# Designing a helical minibinder against a bacterial lipoprotein

The surface this binder covers is a long stretch of helices on a bacterial lipoprotein. One end is rich in polar and charged side chains, while the other presents aromatic and aliphatic groups bordered by charges. The binder, 64 residues long, lays two helices against it.

Target sequence: MKKFILVLGASCLLAGCGSQNLAPLEDKTTKLRDNNHQLKLDIQQLNEDISNQKSKIAGLQQDKENSKKTSSNKLKIKNLKASSDYYDKIANAIGDYRNVESDVSKNKGKKDVQDKLDKISNEIDEAYSKYKSSIDSDSKSEEDKQKRKEISKFDKDLSSAMDKIRNGYQSKDSKQIKKGQQKLATVSSNIS

Starting binder sequence: RDRDRDRDRDRDRDRRERRAREQLEQEKLIDEIKTQRAKVLLNLSKSSDPVYRKIFEALAKLAA

A model of the two together, with the target as the first chain:
Amino acid sequence: MKKFILVLGASCLLAGCGSQNLAPLEDKTTKLRDNNHQLKLDIQQLNEDISNQKSKIAGLQQDKENSKKTSSNKLKIKNLKASSDYYDKIANAIGDYRNVESDVSKNKGKKDVQDKLDKISNEIDEAYSKYKSSIDSDSKSEEDKQKRKEISKFDKDLSSAMDKIRNGYQSKDSKQIKKGQQKLATVSSNIS
Amino acid sequence: RDRDRDRDRDRDRDRRERRAREQLEQEKLIDEIKTQRAKVLLNLSKSSDPVYRKIFEALAKLAA
């Protein structure tokens, strides 16, 4: 019934015009509908293409992130190997000092004791020098930066303590030997 | 055109899988290094003079 009211309105217009031909207008309306349908199909295709491009971008972003992780891990492994070599060499040097500590404290000026102290000091300094040359100091990892600082502080204090002991023994200075031994005892307290 | 898209997806997938395996191997190696060196240094600390025990424990903390 509502559709008949609309049709009646259009019929009144046609009756009023008489001989006018509406065929060109109907043809134009049909062409516009066909064009609108094609535009909708094109929009659907473009939306599908956009979806595919978004998936490709997401995959590329994942690949970029994975490449950064691989490079970061490679650097972390290099730095871990360098620090592990340092720790092993330092542990050996500390063991060597432990084995000679009684003779050092006796302060008898023995050549073989001095040679052992010189070797121990050189082993400590060489271990740190090799560590420094083996690490990549350009690492932006806060963990790697903090570890480098902790190792540097530990080595500085250890090397200083051992140098005091070595120099004290060379000069037969029991006070300097004891100060070096006291410093050695506190080196571990600087690590949190 | 569909074959080109499939070849690209397969190549991208294979690349991602290779990188994932490499990352897993790297993470495993990192964990192995940290575990082994901390264990060695802790075992040395058990040899027991208080000064040297503290030093080896400090080295083990650095190694962790």

All structures and binding outcomes here come from computation, and none has been measured.

At the start, the binder's first helix follows the target from N66 to Y87. Its second helix lies against target Y87, I90, I94, F154 and I191, among others. Each variant is compared with the parent sequence, meaning the best design up to that point. Mutations always refer to the binder.

## Variant 1: R16V, E22W and K34S

This variant is far inferior to the starting sequence by the score. Binder K34 loses its packing on target L80 and its salt bridge with target E143, and V16 makes no steady contact where arginine only grazed target D63. W22 trades target T70 for Q61, K64 and I77 as the whole binder shifts. With three mutations together, none can be singled out as the cause.

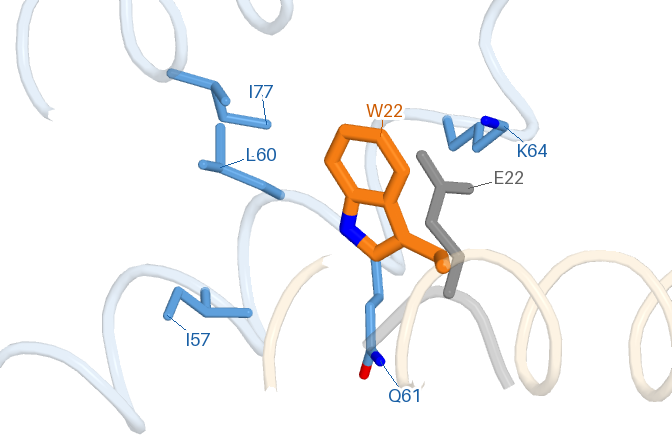
E22W near target Q61, K64 and I77, with the old binder laid onto the new pose; the old side chain is gray, the new one orange and target residues blue. Throughout, dashed lines are the polar contacts of just the one model drawn; only those that persist from model to model count as bonds in the text.

## Variant 2: R37L

By the score, R37L is inferior. In the first helix, the arginine hydrogen-bonds to target S83, S84 and the backbone of L80. Leucine keeps the packing on target S84 and Y87 but has no polar group to offer, so the lost hydrogen bonds are a likely cost.

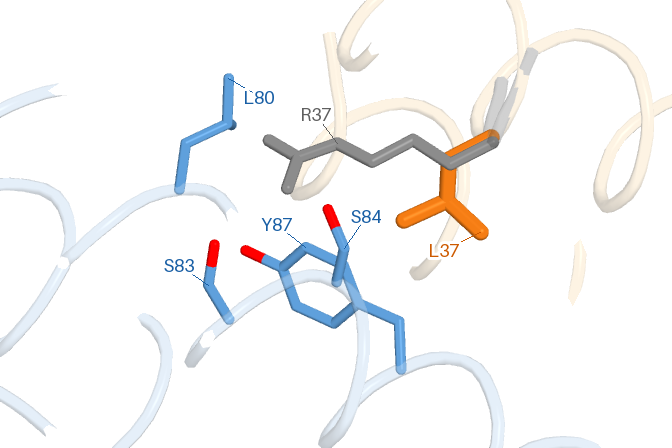
R37L with target L80, S83, S84 and Y87.

## Variant 3: A63R

The score places A63R far below the parent sequence. Alanine, near the end of the second helix, rests on target Y87, and with arginine there the binder has no reliably predicted placement. A long, charged side chain may simply not fit where a methyl group sits.

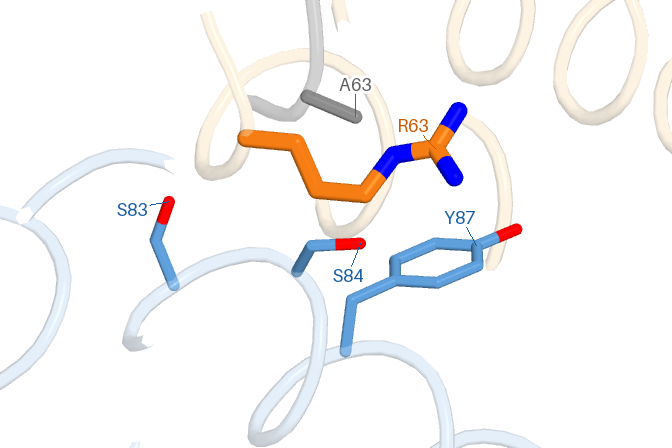
A63R with target S83, S84 and Y87.

## Variant 4: L62F

L62F is far inferior by the score. The leucine nestles among target Y87, E150, F154 and I191, while its backbone hydrogen-bonds to target Y87 and K147. Phenylalanine yields no trustworthy model of the complex. Both residues are hydrophobic, which suggests that shape matters here.

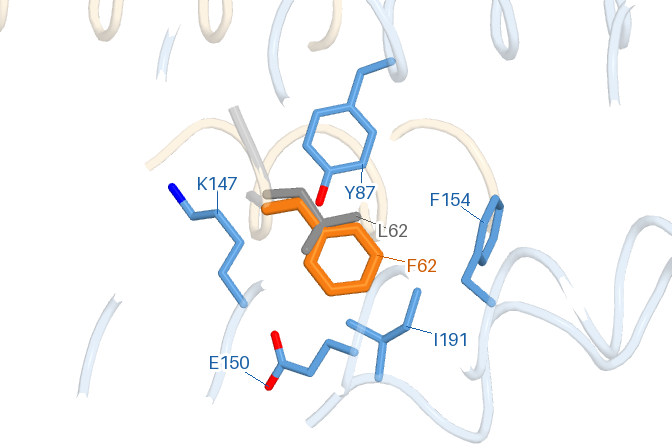
L62F with target Y87, K147, E150, F154 and I191.

## Variant 5: L41F

This variant is superior by the score. Leucine in the first helix touches only target Y87, whereas phenylalanine also reaches target A91. Binder L59 gains contact with target Y87, and binder K61 with target I191. The broader ring plausibly covers this nonpolar patch more fully. L41F joins the parent sequence.

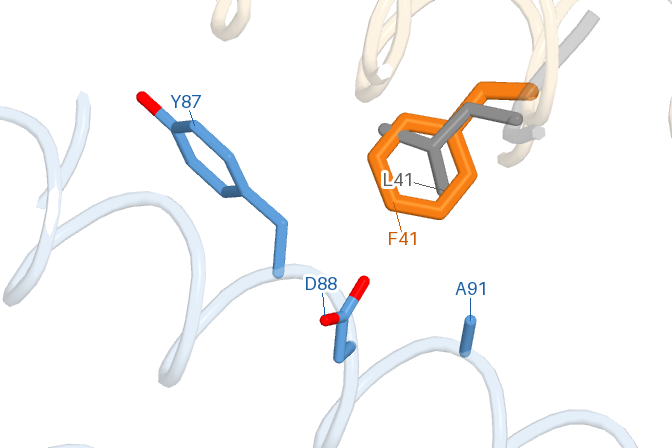
L41F with target Y87, D88 and A91.

## Variant 6: Q26H

The score rates Q26H inferior to the new parent sequence. Glutamine hydrogen-bonds to target N73 and the backbone of T70. Histidine lies against target N73, K74 and I77 but makes neither bond, and binder F41 loses its contact with target A91. A flexible amide probably meets these polar partners more easily than a rigid ring does.

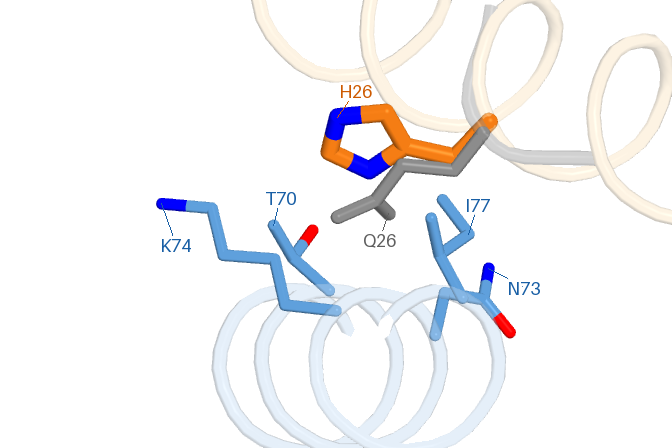
Q26H with target T70, N73, K74 and I77.

## Variant 7: Q23I, R37K and K61R

Together, these mutations are superior by the score. In the parent, binder Q23 touches target K69, and isoleucine reaches N66 as well. Binder R37 by now lies on target S84 and forms a salt bridge with D88, and lysine preserves both contacts. R61 only brushes the target, whereas K61 rested on target I191.

Farther along the first helix, binder R16 gains a salt bridge with target D63 and a hydrogen bond to the backbone of G59. Firmer seating of this helix may explain the gain, though no single mutation can take the credit. All three are carried forward.

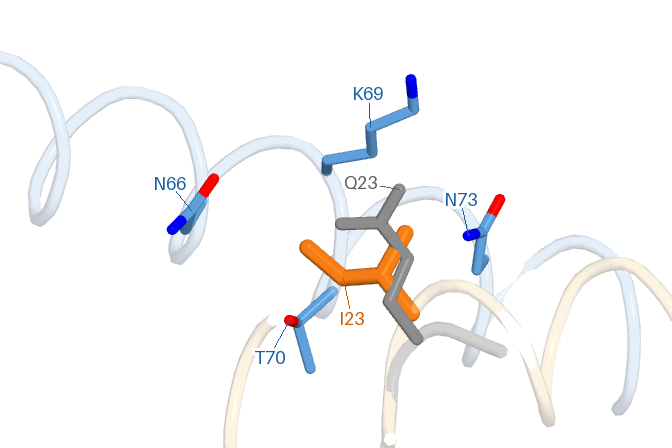
Q23I with target N66, K69, T70 and N73.

## Variant 8: Q26Y, Y52L and A64I

The combination is inferior by the score. Y26 keeps only the contact with target I77, giving up both of glutamine's hydrogen bonds. In the second helix, L52 still touches target I94 and R98 but loses Y97 and the hydrogen bond to E101. Terminal I64 adds a backbone hydrogen bond to target K147. The lost polar contacts may outweigh that addition, although the effects cannot be separated.

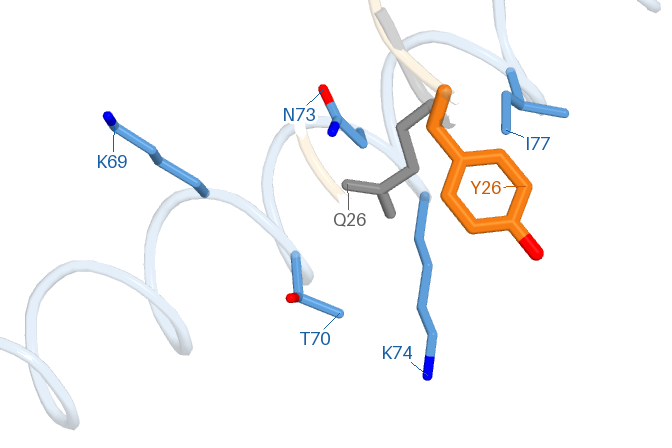
Q26Y with target K69, T70, N73, K74 and I77.

## Variant 9: I30R

By the score, I30R is far inferior. Isoleucine sits among target N73, K76, I77 and L80. Arginine keeps L80 and forms a salt bridge with target E143, but brings its positive charge close to target K76. The binder shifts, and its R16 loses hold of target G59 and D63. One new salt bridge seems a poor exchange for snug packing, especially beside a like charge.

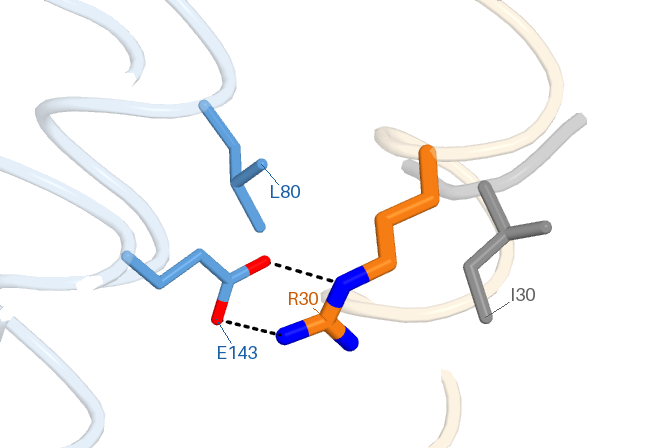
I30R with target L80 and E143, the old binder laid onto the new pose.

## Variant 10: L29E, V51T and F56Y

The score finds this variant about level with the parent sequence. E29 retains the contact with target I77 and adds a salt bridge with K81, while T51 loosens the contact with target A185. Y56 stays on target I94 and exchanges packing on A91 for a hydrogen bond to R98. Gains and losses may cancel, and the parent is retained.

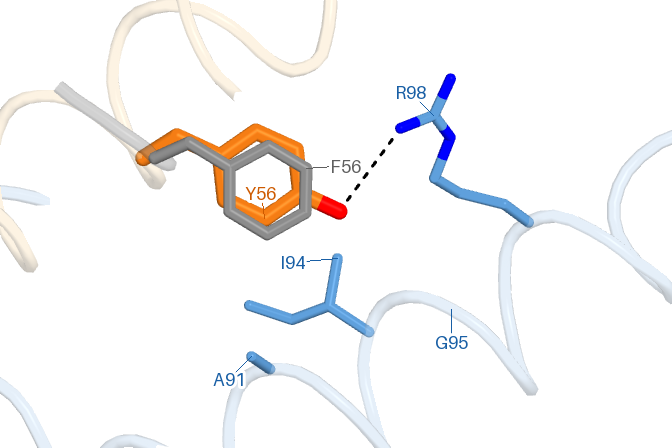
F56Y with target A91, I94, G95 and R98.

## Variant 11: L62Q

L62Q proves far inferior by the score. Glutamine still touches target Y87 and I191 and hydrogen-bonds to E150, but loses the packing on F154 and the backbone bond to Y87. Binder I55 also loses target I94 and L184, and binder L59 loses target I90. An amide appears to be a poor substitute for leucine in this hydrophobic cluster.

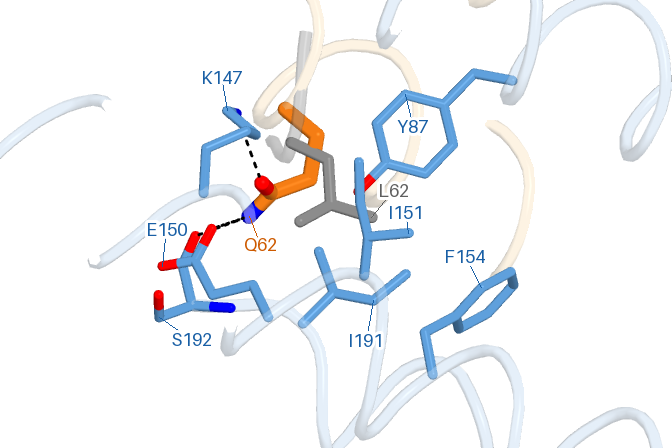
L62Q with target Y87, K147, E150, I151, F154, I191 and S192.

## Variant 12: Y52I, K54V and L62W

This set is far inferior to the parent sequence by the score. I52 keeps only target I94 from tyrosine's contacts, and position 54 hardly reaches the target with either residue. W62 retains leucine's packing partners and adds target I151, but loses the backbone bond to Y87, while binder L59 comes away from target I90 and F154. The bulky ring may displace its neighbors, though the losses at position 52 could contribute too.

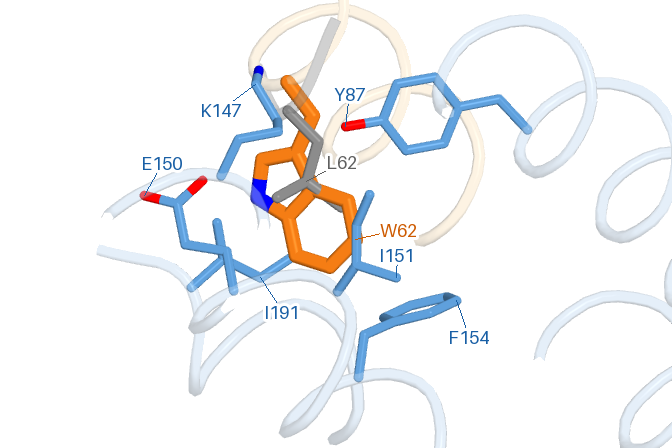
L62W with target Y87, K147, E150, I151, F154 and I191.

## Variant 13: R18A, F56Y and E57L

By the score, little changes. Binder positions 18 and 57 have no lasting contact with the target before or after mutation, which probably explains their tolerance. Y56 again gives up target A91 and hydrogen-bonds to R98. The mutations are not kept.

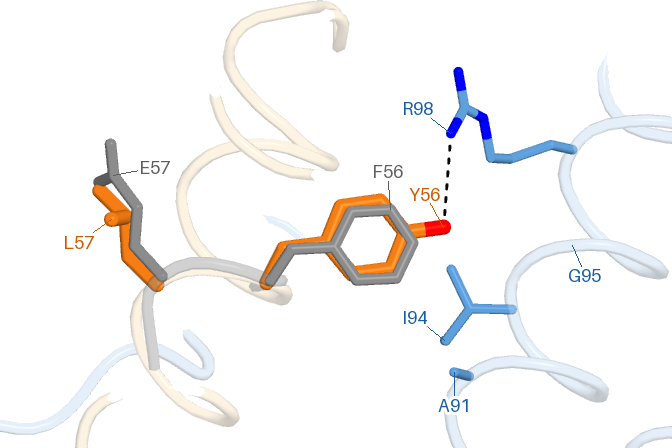
F56Y and E57L with target A91, I94, G95 and R98.

## Variant 14: A63G

The score ranks A63G as inferior. Without the methyl group, the position only skims target Y87, and binder F56 loses contact with target I94. Glycine also tends to destabilize helices. Taken with A63R, this suggests a site that suits a small side chain better than a large one or none.

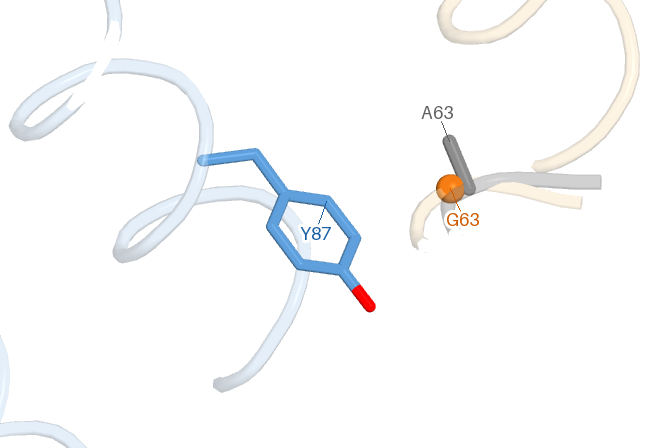
A63G with target Y87.

## Variant 15: F56Y

Alone, F56Y is roughly equal to the parent sequence by the score. The ring remains on target I94, and the new hydroxyl bonds to target R98 while contact with A91 is lost. This isolates the exchange seen in variants 10 and 13 and suggests it is an even one. The parent keeps phenylalanine.

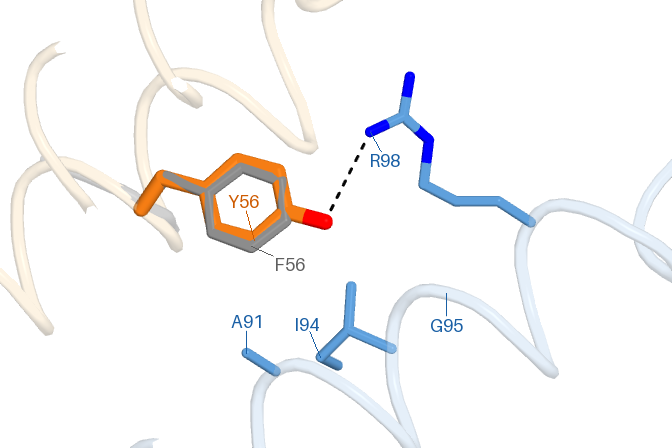
F56Y with target A91, I94, G95 and R98.

## Variant 16: D10E, R11Y and E22Y

These mutations leave the design about even with its parent by the score. Binder positions 10 and 11 make no steady target contact either way. Y22 rests on target T70, which glutamate no longer holds in this parent, but the extra contact brings no evident benefit. None is carried forward.

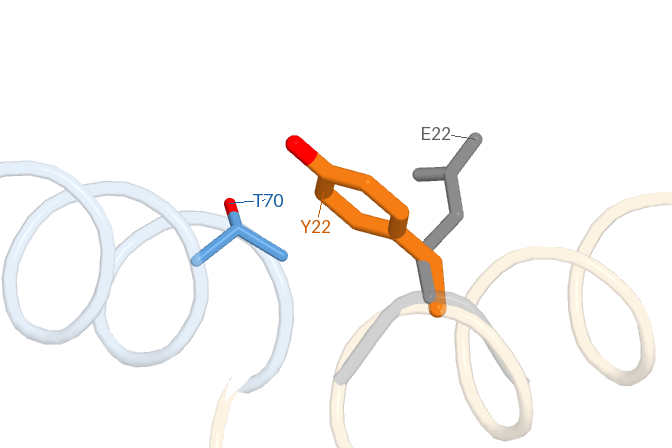
E22Y with target T70.

## Variant 17: L29M, I33L and L62V

By the score, this variant is far inferior. M29 preserves the contact with target I77, and L33 sits more firmly on target L80 and K81. V62 keeps its backbone hydrogen bonds, but the shorter side chain touches only target I151, abandoning Y87, E150, F154 and I191. Given the other results at position 62, valine is the likeliest cause, though it is not tested alone.

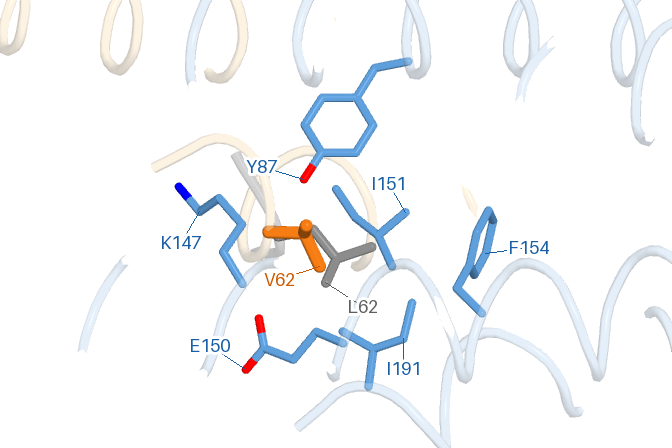
L62V with target Y87, K147, E150, I151, F154 and I191.

## Variant 18: A58E

A58E is neither clearly superior nor inferior by the score. Alanine touches target S188, and glutamate adds packing on F154 and hydrogen bonds to S189. Elsewhere, binder R61 gains a salt bridge with target E150, but binder L62 loses target I191 and binder L59 loses target A91. These changes may offset one another, and the parent stands.

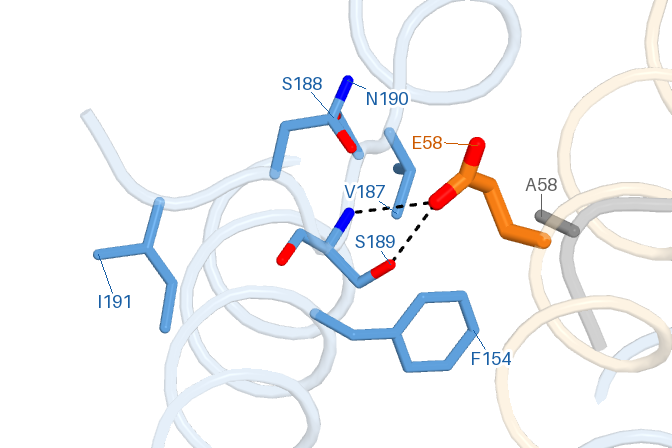
A58E with target F154, V187, S188, S189, N190 and I191.

## The overall best design

The best design is variant 7, which carries Q23I, R37K, L41F and K61R. It is far superior to the starting sequence by the score, and its interface is predicted with confidence.

Final binder sequence: RDRDRDRDRDRDRDRRERRAREILEQEKLIDEIKTQKAKVFLNLSKSSDPVYRKIFEALARLAA

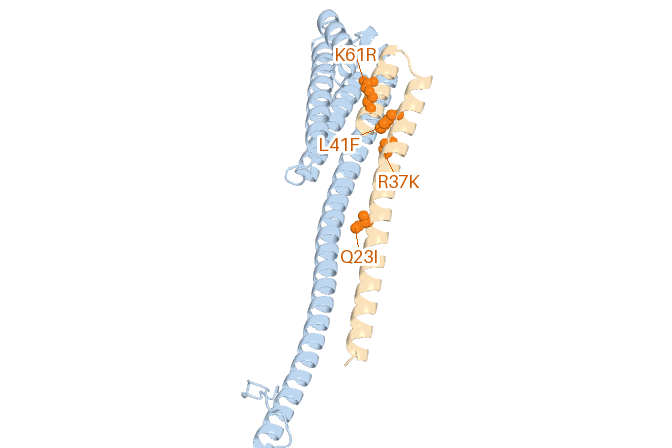
The whole final complex, with the target pale blue, the binder pale orange and side chains that differ from the start as orange spheres.

## What this target wants from a binder

The predictions favor a closely fitted hydrophobic cluster around target Y87 and F154. Leucine is preferred at binder position 62, where every variant with a larger, smaller or polar residue fares far worse. Position 63 favors alanine, and position 41 favors phenylalanine over leucine. Binder I55 and L59 complete the modelled cluster, and position 56 accepts phenylalanine or tyrosine. Binder Y52 reaches target I94, Y97, R98 and E101; both variants replacing it are inferior, though each carries other mutations.

Along the first helix, the predictions favor a mix of chemistries: glutamine at 26 to hydrogen-bond with target T70 and N73, isoleucine at 30 against target I77 and L80, and arginine or lysine at 37 near target S84 and D88. Binder I23 and the salt bridges from binder R16 and K34 belong to the best model, but their separate contributions are untested.

The predictions argue against rings at 26, arginine at 30 or 63, leucine at 37, glycine at 63 and the tested replacements of L62. Positions away from the target, such as 10, 11, 18 and 57, appear tolerant. Added contacts often bring no predicted gain when they come at the expense of existing packing.